Side-chain swaps in a minibinder against ribonuclease H

The target is a ribonuclease H from Bacillales, or possibly one domain of it.

Target sequence: MLEIYIDGATLGENGKSAASFIAKNKHVCIEGYTYIGEASNHEAEFHALLFALTTLKDNYQSEILSIRSDSQIVVDTVEKAYTKNSTFLKYYDAIKELMGYFPHVFIKWIPDKENKRADALARKGLLTETTVIQSCS

The site spans strands and neighboring loops. It offers the nonpolar side chains of target M1, I64, P103 and F106 alongside charged residues such as E3, E63, R68 and K108. The binder has 80 residues and meets the site with helices 1 and 3.

Structures and outcomes here are both computed, so each verdict reflects a predicted interface and not a measured affinity.

Starting binder sequence: NLEHLENDPPKDLLEAIIYVIVAVARHVAAGQPVPQRLFREIDAYYSEIVAKEGEMDDDDKWMFRQVQRKLRPALIAANQ

The predicted pose of the binder on its target:
Amino acid sequence: MLEIYIDGATLGENGKSAASFIAKNKHVCIEGYTYIGEASNHEAEFHALLFALTTLKDNYQSEILSIRSDSQIVVDTVEKAYTKNSTFLKYYDAIKELMGYFPHVFIKWIPDKENKRADALARKGLLTETTVIQSCS
Amino acid sequence: NLEHLENDPPKDLLEAIIYVIVAVARHVAAGQPVPQRLFREIDAYYSEIVAKEGEMDDDDKWMFRQVQRKLRPALIAANQ
């Protein structure tokens, strides 16, 4: 099982955005950030889930995923398998397909104060405007 | 491995039972008989998880609720 923290970061209302993840267990720790261009803060949070799943699908298909997000909209959308918002539905359709690569995916809401490292990585994505995937410290 | 489960922390037992529940669901989806050893593994892990309920942190308690939500549907599907 991998424990995963995701976060999005956006400058202003619909400005420059980036996404991050941290995936870890007893044996591995992988982290990444990616610049995503202009998006809303909610879109950046959905992108963080897409980024994590896309990165992990090739080498971690045997792992159950336990995902933590401070975005109530992302958590609610995934848990309900539904949203009325057409923009979020497009993100969810891609997420649903990617989740099918794994045995199972759990998602849990966490407070912002418990997600500080993923926030810092997403902000690094804003600063650098690049994509980096690396072993954790 | 069902040996010395009393030595395993709640997090490891919860991870182990989830993999067994998922394996049961996969056999059912494939139209295959579920091996009886998987039910014995569920029983063994579940009994030890309950015995360690007082050792769980908030994350373990949340995961235990997820196990309970998945277990009944998996067992019902395996009997059909």

Each round changes the working design, the best binder so far, and is judged against it. Swaps are always in the binder and carry forward only where stated.

Q: In helix 1, E15 rests against target M1 and hydrogen-bonds to its backbone. What does E to F at position 15 do?

A: The variant is predicted to bind worse. F15 still lies against target M1, but its ring cannot form the hydrogen bond, which likely explains the loss.

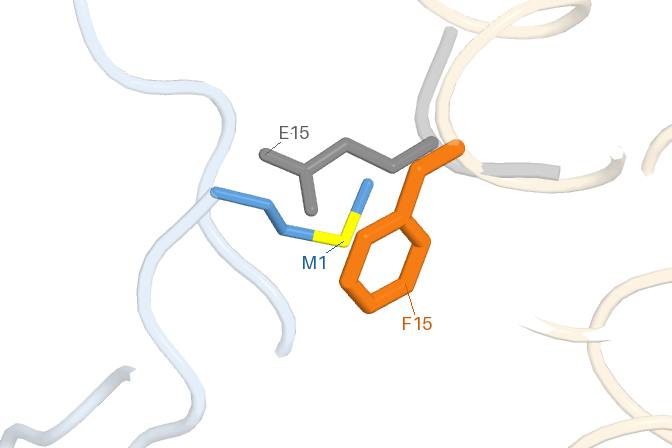
E to F at position 15 beside target M1, with the old side chain gray, the new one orange and the target blue. Only one of the repeated predictions is pictured each time, with dashes for its possible hydrogen bonds; the text counts only contacts that most of the models share.

Q: Y19, in helix 1, hydrogen-bonds to target E63 and the backbones of M1 and I64, and leans on I64. How does Y to R at position 19 fare?

A: Predicted binding is about unchanged. R19 stays against target I64 and bonds to the S62 backbone, perhaps offsetting the lost bonds. Binder R26 leaves target P103.

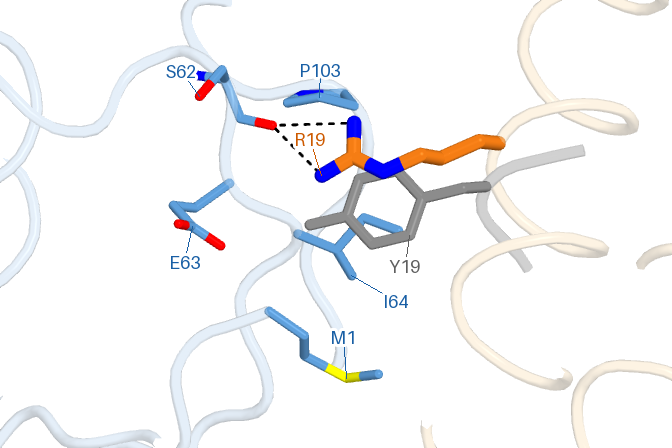
Y to R at position 19, with target M1, S62, E63, I64 and P103.

Q: R26 in helix 1 contacts target P103, and Q66 in helix 3 contacts target F106. What follows from R to P at position 26 with Q to D at position 66?

A: The calculation strongly disfavors the pair. P26 has no lasting contact. D66 keeps target F106 and bonds to H104, but sits near negatively charged E79. Binder D12 loses its salt bridge to target K26, and binder Y19 changes partners. Proline may distort the helix and aspartate may be repelled, but neither effect is isolated.

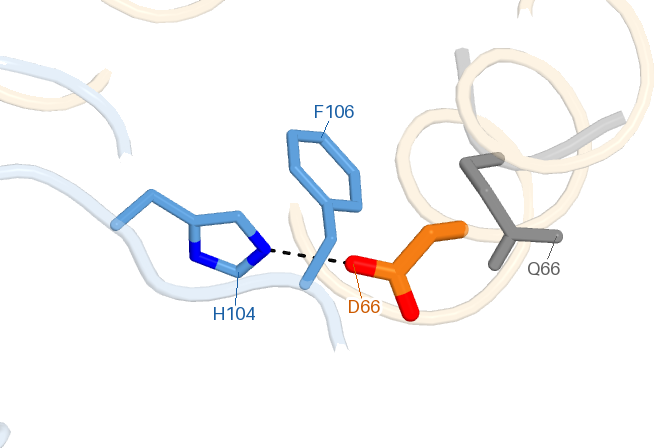
Q to D at position 66, with target H104 and F106.

Q: Y19 reaches target M1, E63 and I64. What about Y to D at position 19?

A: This variant is predicted to bind far worse. D19 only grazes target I64, and is probably too short to reach the bonding partners available to tyrosine or arginine.

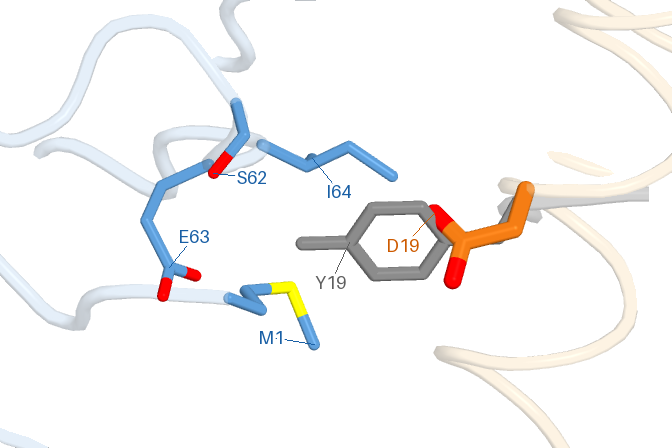
Y to D at position 19, with target M1, S62, E63 and I64.

Q: I18, in helix 1, nestles against target M1, I64 and F106. What comes of I to L at position 18?

A: It is predicted to bind better, and L18 enters the working design. Leucine contacts only target F106, so added contacts do not explain the gain. It may suit the helix better than isoleucine, which branches next to the backbone.

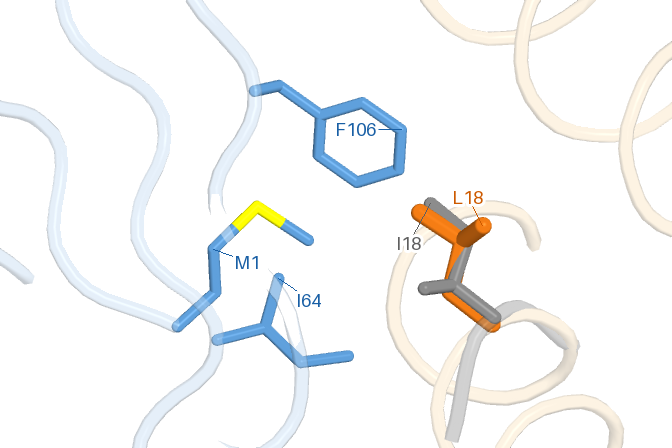
I to L at position 18, with target M1, I64 and F106.

Q: V22, in helix 1, touches target P103. How does V to L at position 22 compare?

A: The calculation rates it about the same, so valine stays. L22 also reaches target I64 and H104, while binder Y19 stops resting on target M1. These changes may cancel.

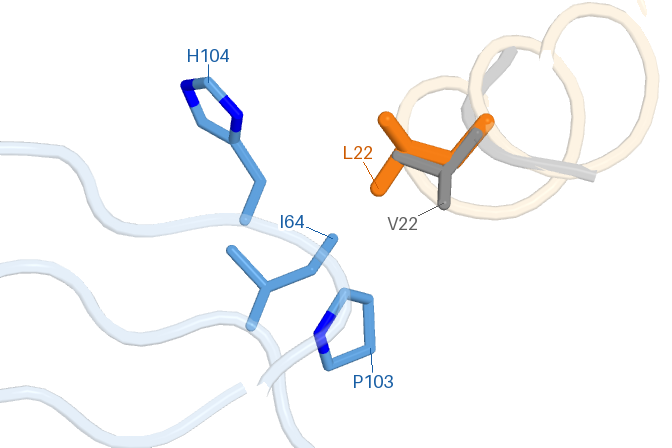
V to L at position 22, with target I64, P103 and H104.

Q: E15 bonds to the target M1 backbone. What happens with E to D at position 15?

A: The swap is heavily disfavored by the calculation. The binder cannot be placed reliably, so its contacts are unknown. Aspartate keeps the charge but may be too short for that bond.

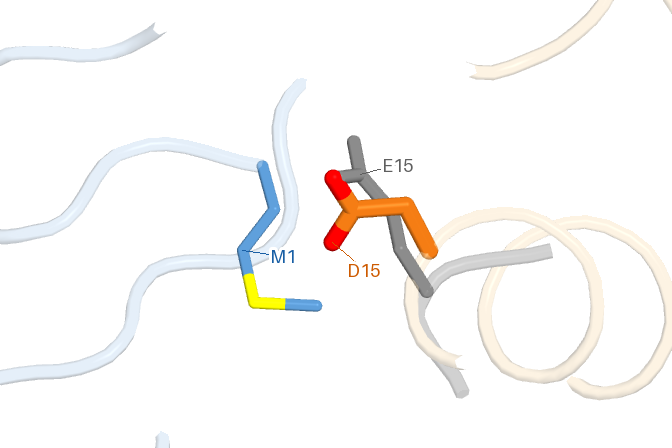
E to D at position 15, laid onto the earlier design's pose beside target M1.

Q: M63, in helix 3, lies against target M1. What does M to W at position 63 bring?

A: The variant is predicted to bind much worse. W63 touches target M1, S66 and F106, while binder W62 loses target I107. The bulky ring may crowd the interface.

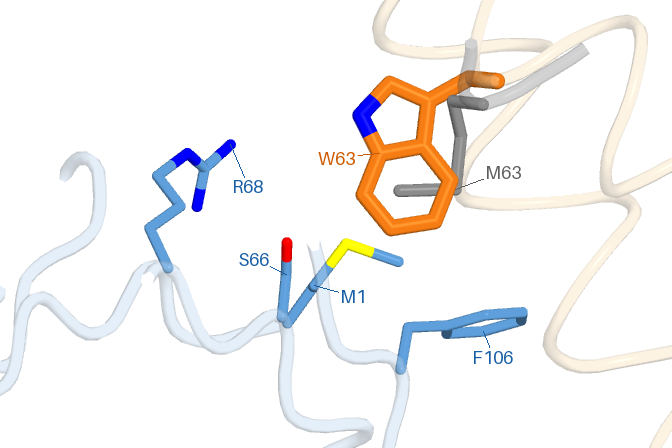
M to W at position 63, with target M1, S66, R68 and F106.

Q: Y19 bonds to target M1, E63 and I64, while binder R26 brushes target P103. How about Y to H at position 19 with R to H at position 26?

A: Together they are predicted to bind far worse. H26 settles against target P103, and H19 keeps only nonpolar contact with target I64. The missing hydrogen bonds are a plausible cause, though either swap could contribute.

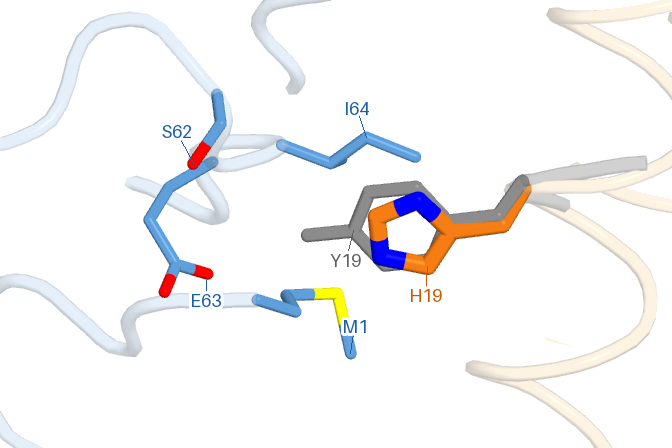
Y to H at position 19, with target M1, S62, E63 and I64.

Q: L18 meets target F106, and W62 in helix 3 covers target F106, I107 and K108. What results from L to Y at position 18 with W to V at position 62?

A: The calculation strongly disfavors this variant, and no dependable arrangement emerges. Tyrosine may be too large for its space, valine too small to replace tryptophan, or both.

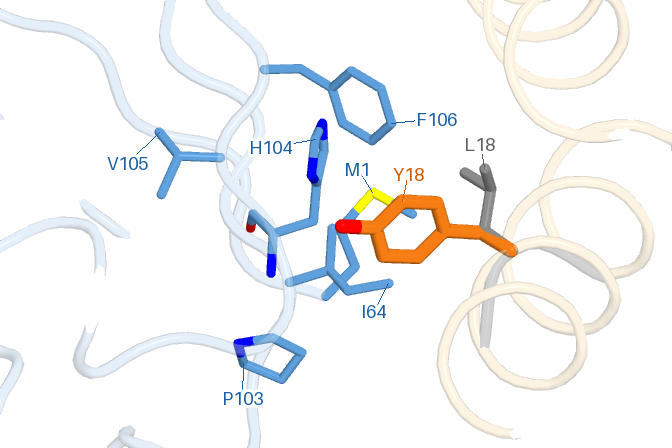
L to Y at position 18, laid onto the earlier design's pose near target M1, I64, H104 and F106.

Q: D8, in a binder loop, has no persistent target contact. K70, in helix 3, bonds to target H104 and lies against H104 and F106. What about D to W at position 8 with K to V at position 70?

A: The pair is favored by the calculation, and both join the working design. W8 also lacks a regular partner, V70 only skims target H104 and F106, and binder V22 gains target I64. These contacts do not clearly explain the gain, and neither swap can be credited alone.

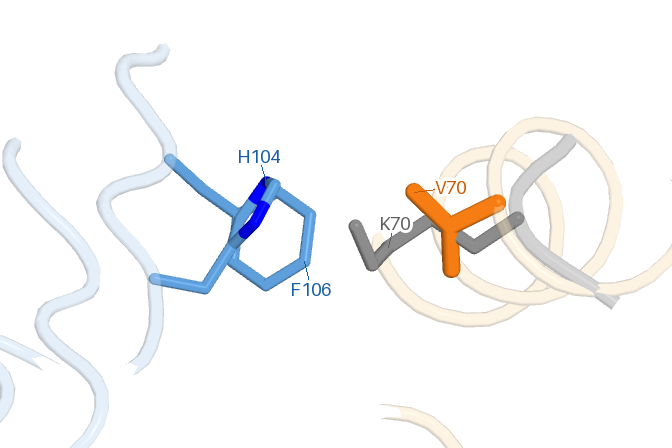
K to V at position 70, with target H104 and F106.

Q: M63 still rests on target M1. How does M to Q at position 63 fare?

A: It is predicted to bind far worse. Q63 makes only glancing contact with target M1, S66 and F106, and binder W62 loses target I107. A polar amide probably suits this nonpolar spot poorly.

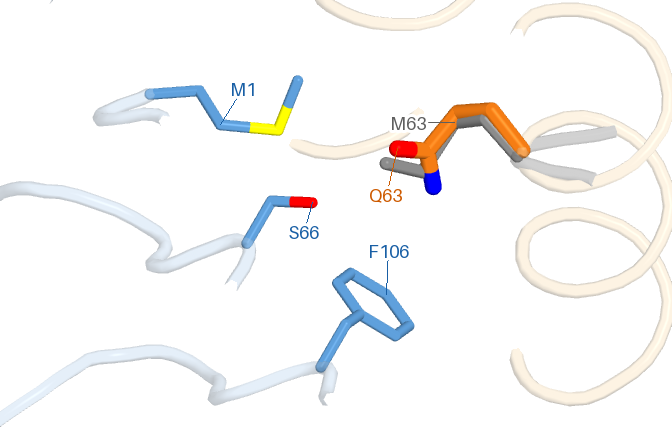
M to Q at position 63, with target M1, S66 and F106.

Q: Y19 retains its bonds to target M1, E63 and I64. What does Y to R at position 19 do in the current working design?

A: This time the calculation strongly disfavors it. R19 bonds to the target S62 backbone and forms a salt bridge with E63. However, binder E15 now sits near that same negative charge, and binder V22 and R26 lose target I64 and P103, respectively. Arginine's effect appears to depend on the surrounding sequence.

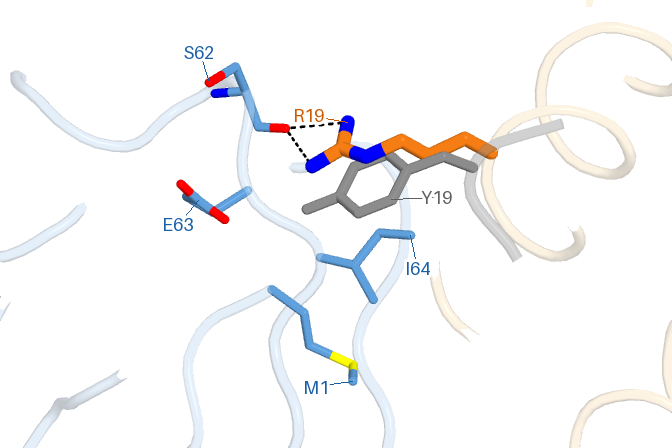
Y to R at position 19, with target M1, S62, E63 and I64.

Q: E15 bonds to target M1, and binder L18 touches target F106. What follows from E to L at position 15 with L to M at position 18?

A: The result is predicted to bind much worse. L15 touches target M1 without bonding, and M18 contacts target H104 and F106. Binder Y19 trades target M1 for S62, and binder D12 loses its salt bridge. The weakened hold on M1 may matter, but the swaps are not separated.

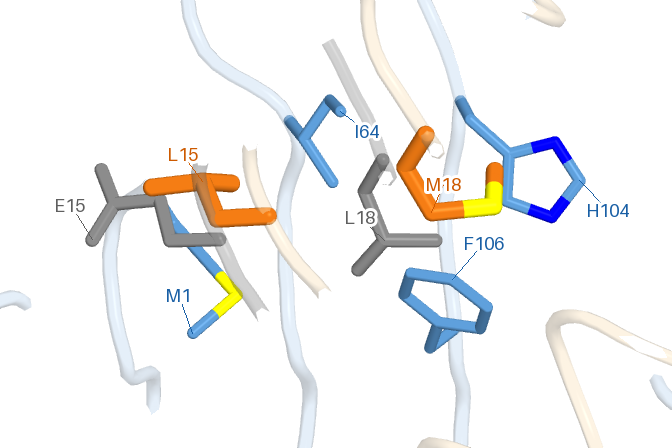
E to L at position 15 and L to M at position 18, with target M1, I64, H104 and F106.

Q: L18 sits against target F106. What happens with L to I at position 18?

A: The reversal is strongly disfavored by the calculation. I18 again touches target M1, I64 and F106, suggesting that shape matters more here than breadth of contact.

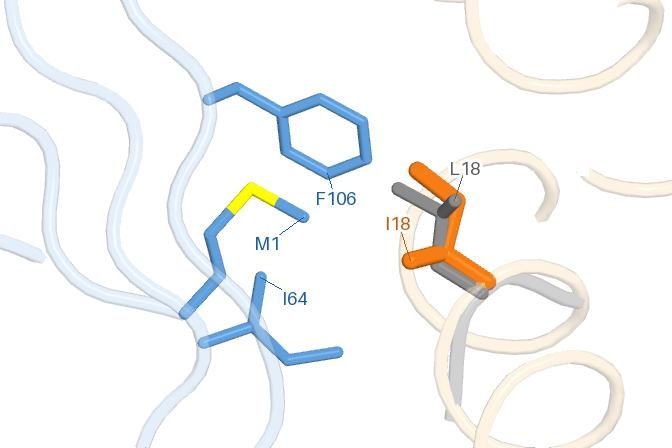
L to I at position 18, with target M1, I64 and F106.

Q: R26 leans on target P103. How does R to L at position 26 compare?

A: It is predicted to bind far worse. The shorter L26 makes no sustained target contact. Lost reach may be only part of the reason, since the first arginine swap at position 19 removed the P103 contact without a net penalty.

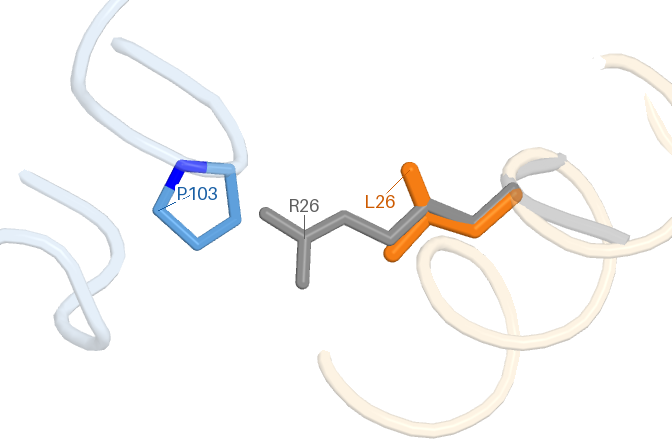
R to L at position 26, with target P103.

Q: L18 contacts target F106, and binder Y19 bonds to target M1, E63 and I64. What about L to I at position 18 with Y to F at position 19?

A: The calculation heavily disfavors the combination. I18 touches target I64 and F106, while F19, lacking the hydroxyl, keeps target I64 but no hydrogen bonds. Isoleucine alone already carries a large penalty, so the hydroxyl's share is unknown.

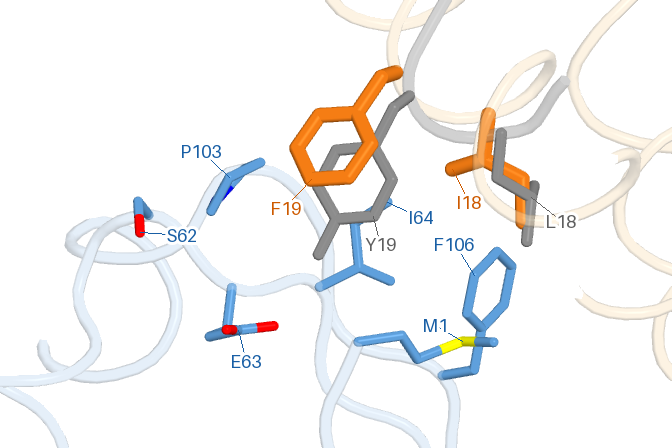
L to I at position 18 and Y to F at position 19, with target M1, E63, I64 and F106.

Q: M63 contacts target M1. What comes of M to L at position 63?

A: Predicted binding stays about level, and methionine remains. L63 keeps target M1, although binder V22 and W62 lose target I64 and I107. A medium-sized nonpolar side chain seems sufficient, and losing I107 probably does not by itself explain the tryptophan and glutamine results.

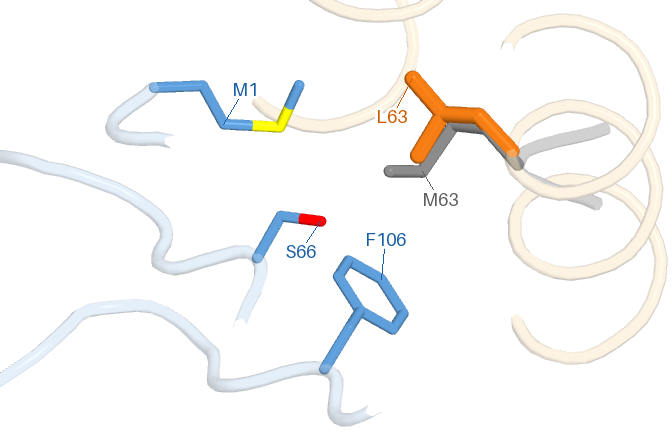
M to L at position 63, with target M1, S66 and F106.

Q: E15 and Y19 both bond to the target M1 backbone. What results from E to L at position 15 with Y to V at position 19?

A: The variant is predicted to bind far worse, and its placement on the target is uncertain. Neither new side chain can hydrogen-bond, which may leave helix 1 poorly anchored.

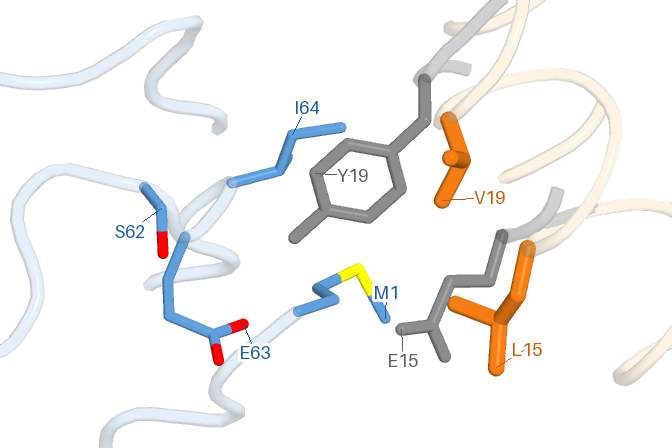
E to L at position 15 and Y to V at position 19, with target M1, S62, E63 and I64.

The best design overall carries D to W at position 8, I to L at position 18 and K to V at position 70. It is predicted to bind far better than the start, with a confidently modelled interface.

Final binder sequence: NLEHLENWPPKDLLEAILYVIVAVARHVAAGQPVPQRLFREIDAYYSEIVAKEGEMDDDDKWMFRQVQRVLRPALIAANQ

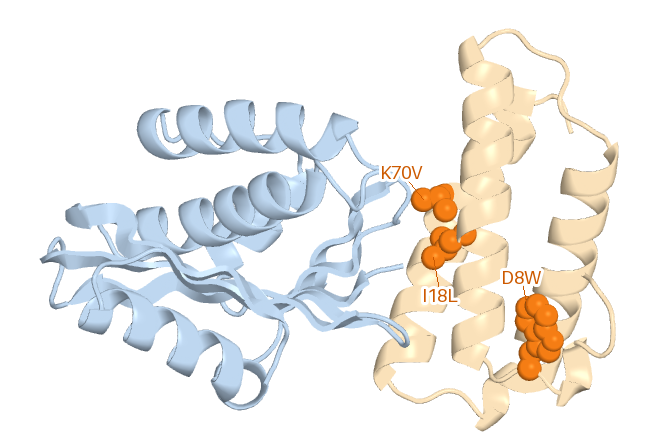
The final complex, with the target pale blue, the binder pale orange and side chains that differ from the start as orange spheres.

Against this target, the predictions favor polar anchors beside well-fitted nonpolar side chains. On binder helix 1, that means glutamate at 15 and tyrosine at 19 bonding to the backbone around target M1 and I64, leucine at 18 against target F106, valine or leucine at 22, and arginine at 26. On helix 3, they favor methionine or leucine at 63, while valine at 70 is supported only together with tryptophan at loop position 8.

The favored model also retains binder W62 and Q66 against target F106, and salt bridges from binder K11 to target E3, D12 to target K26, and D59 to target R68 and K108, though none of these positions is varied alone. The predictions argue against shortening the anchors or removing their polar groups, isoleucine at 18, leucine at 26, and bulky or polar side chains at 63, even when a swap touches more of the target.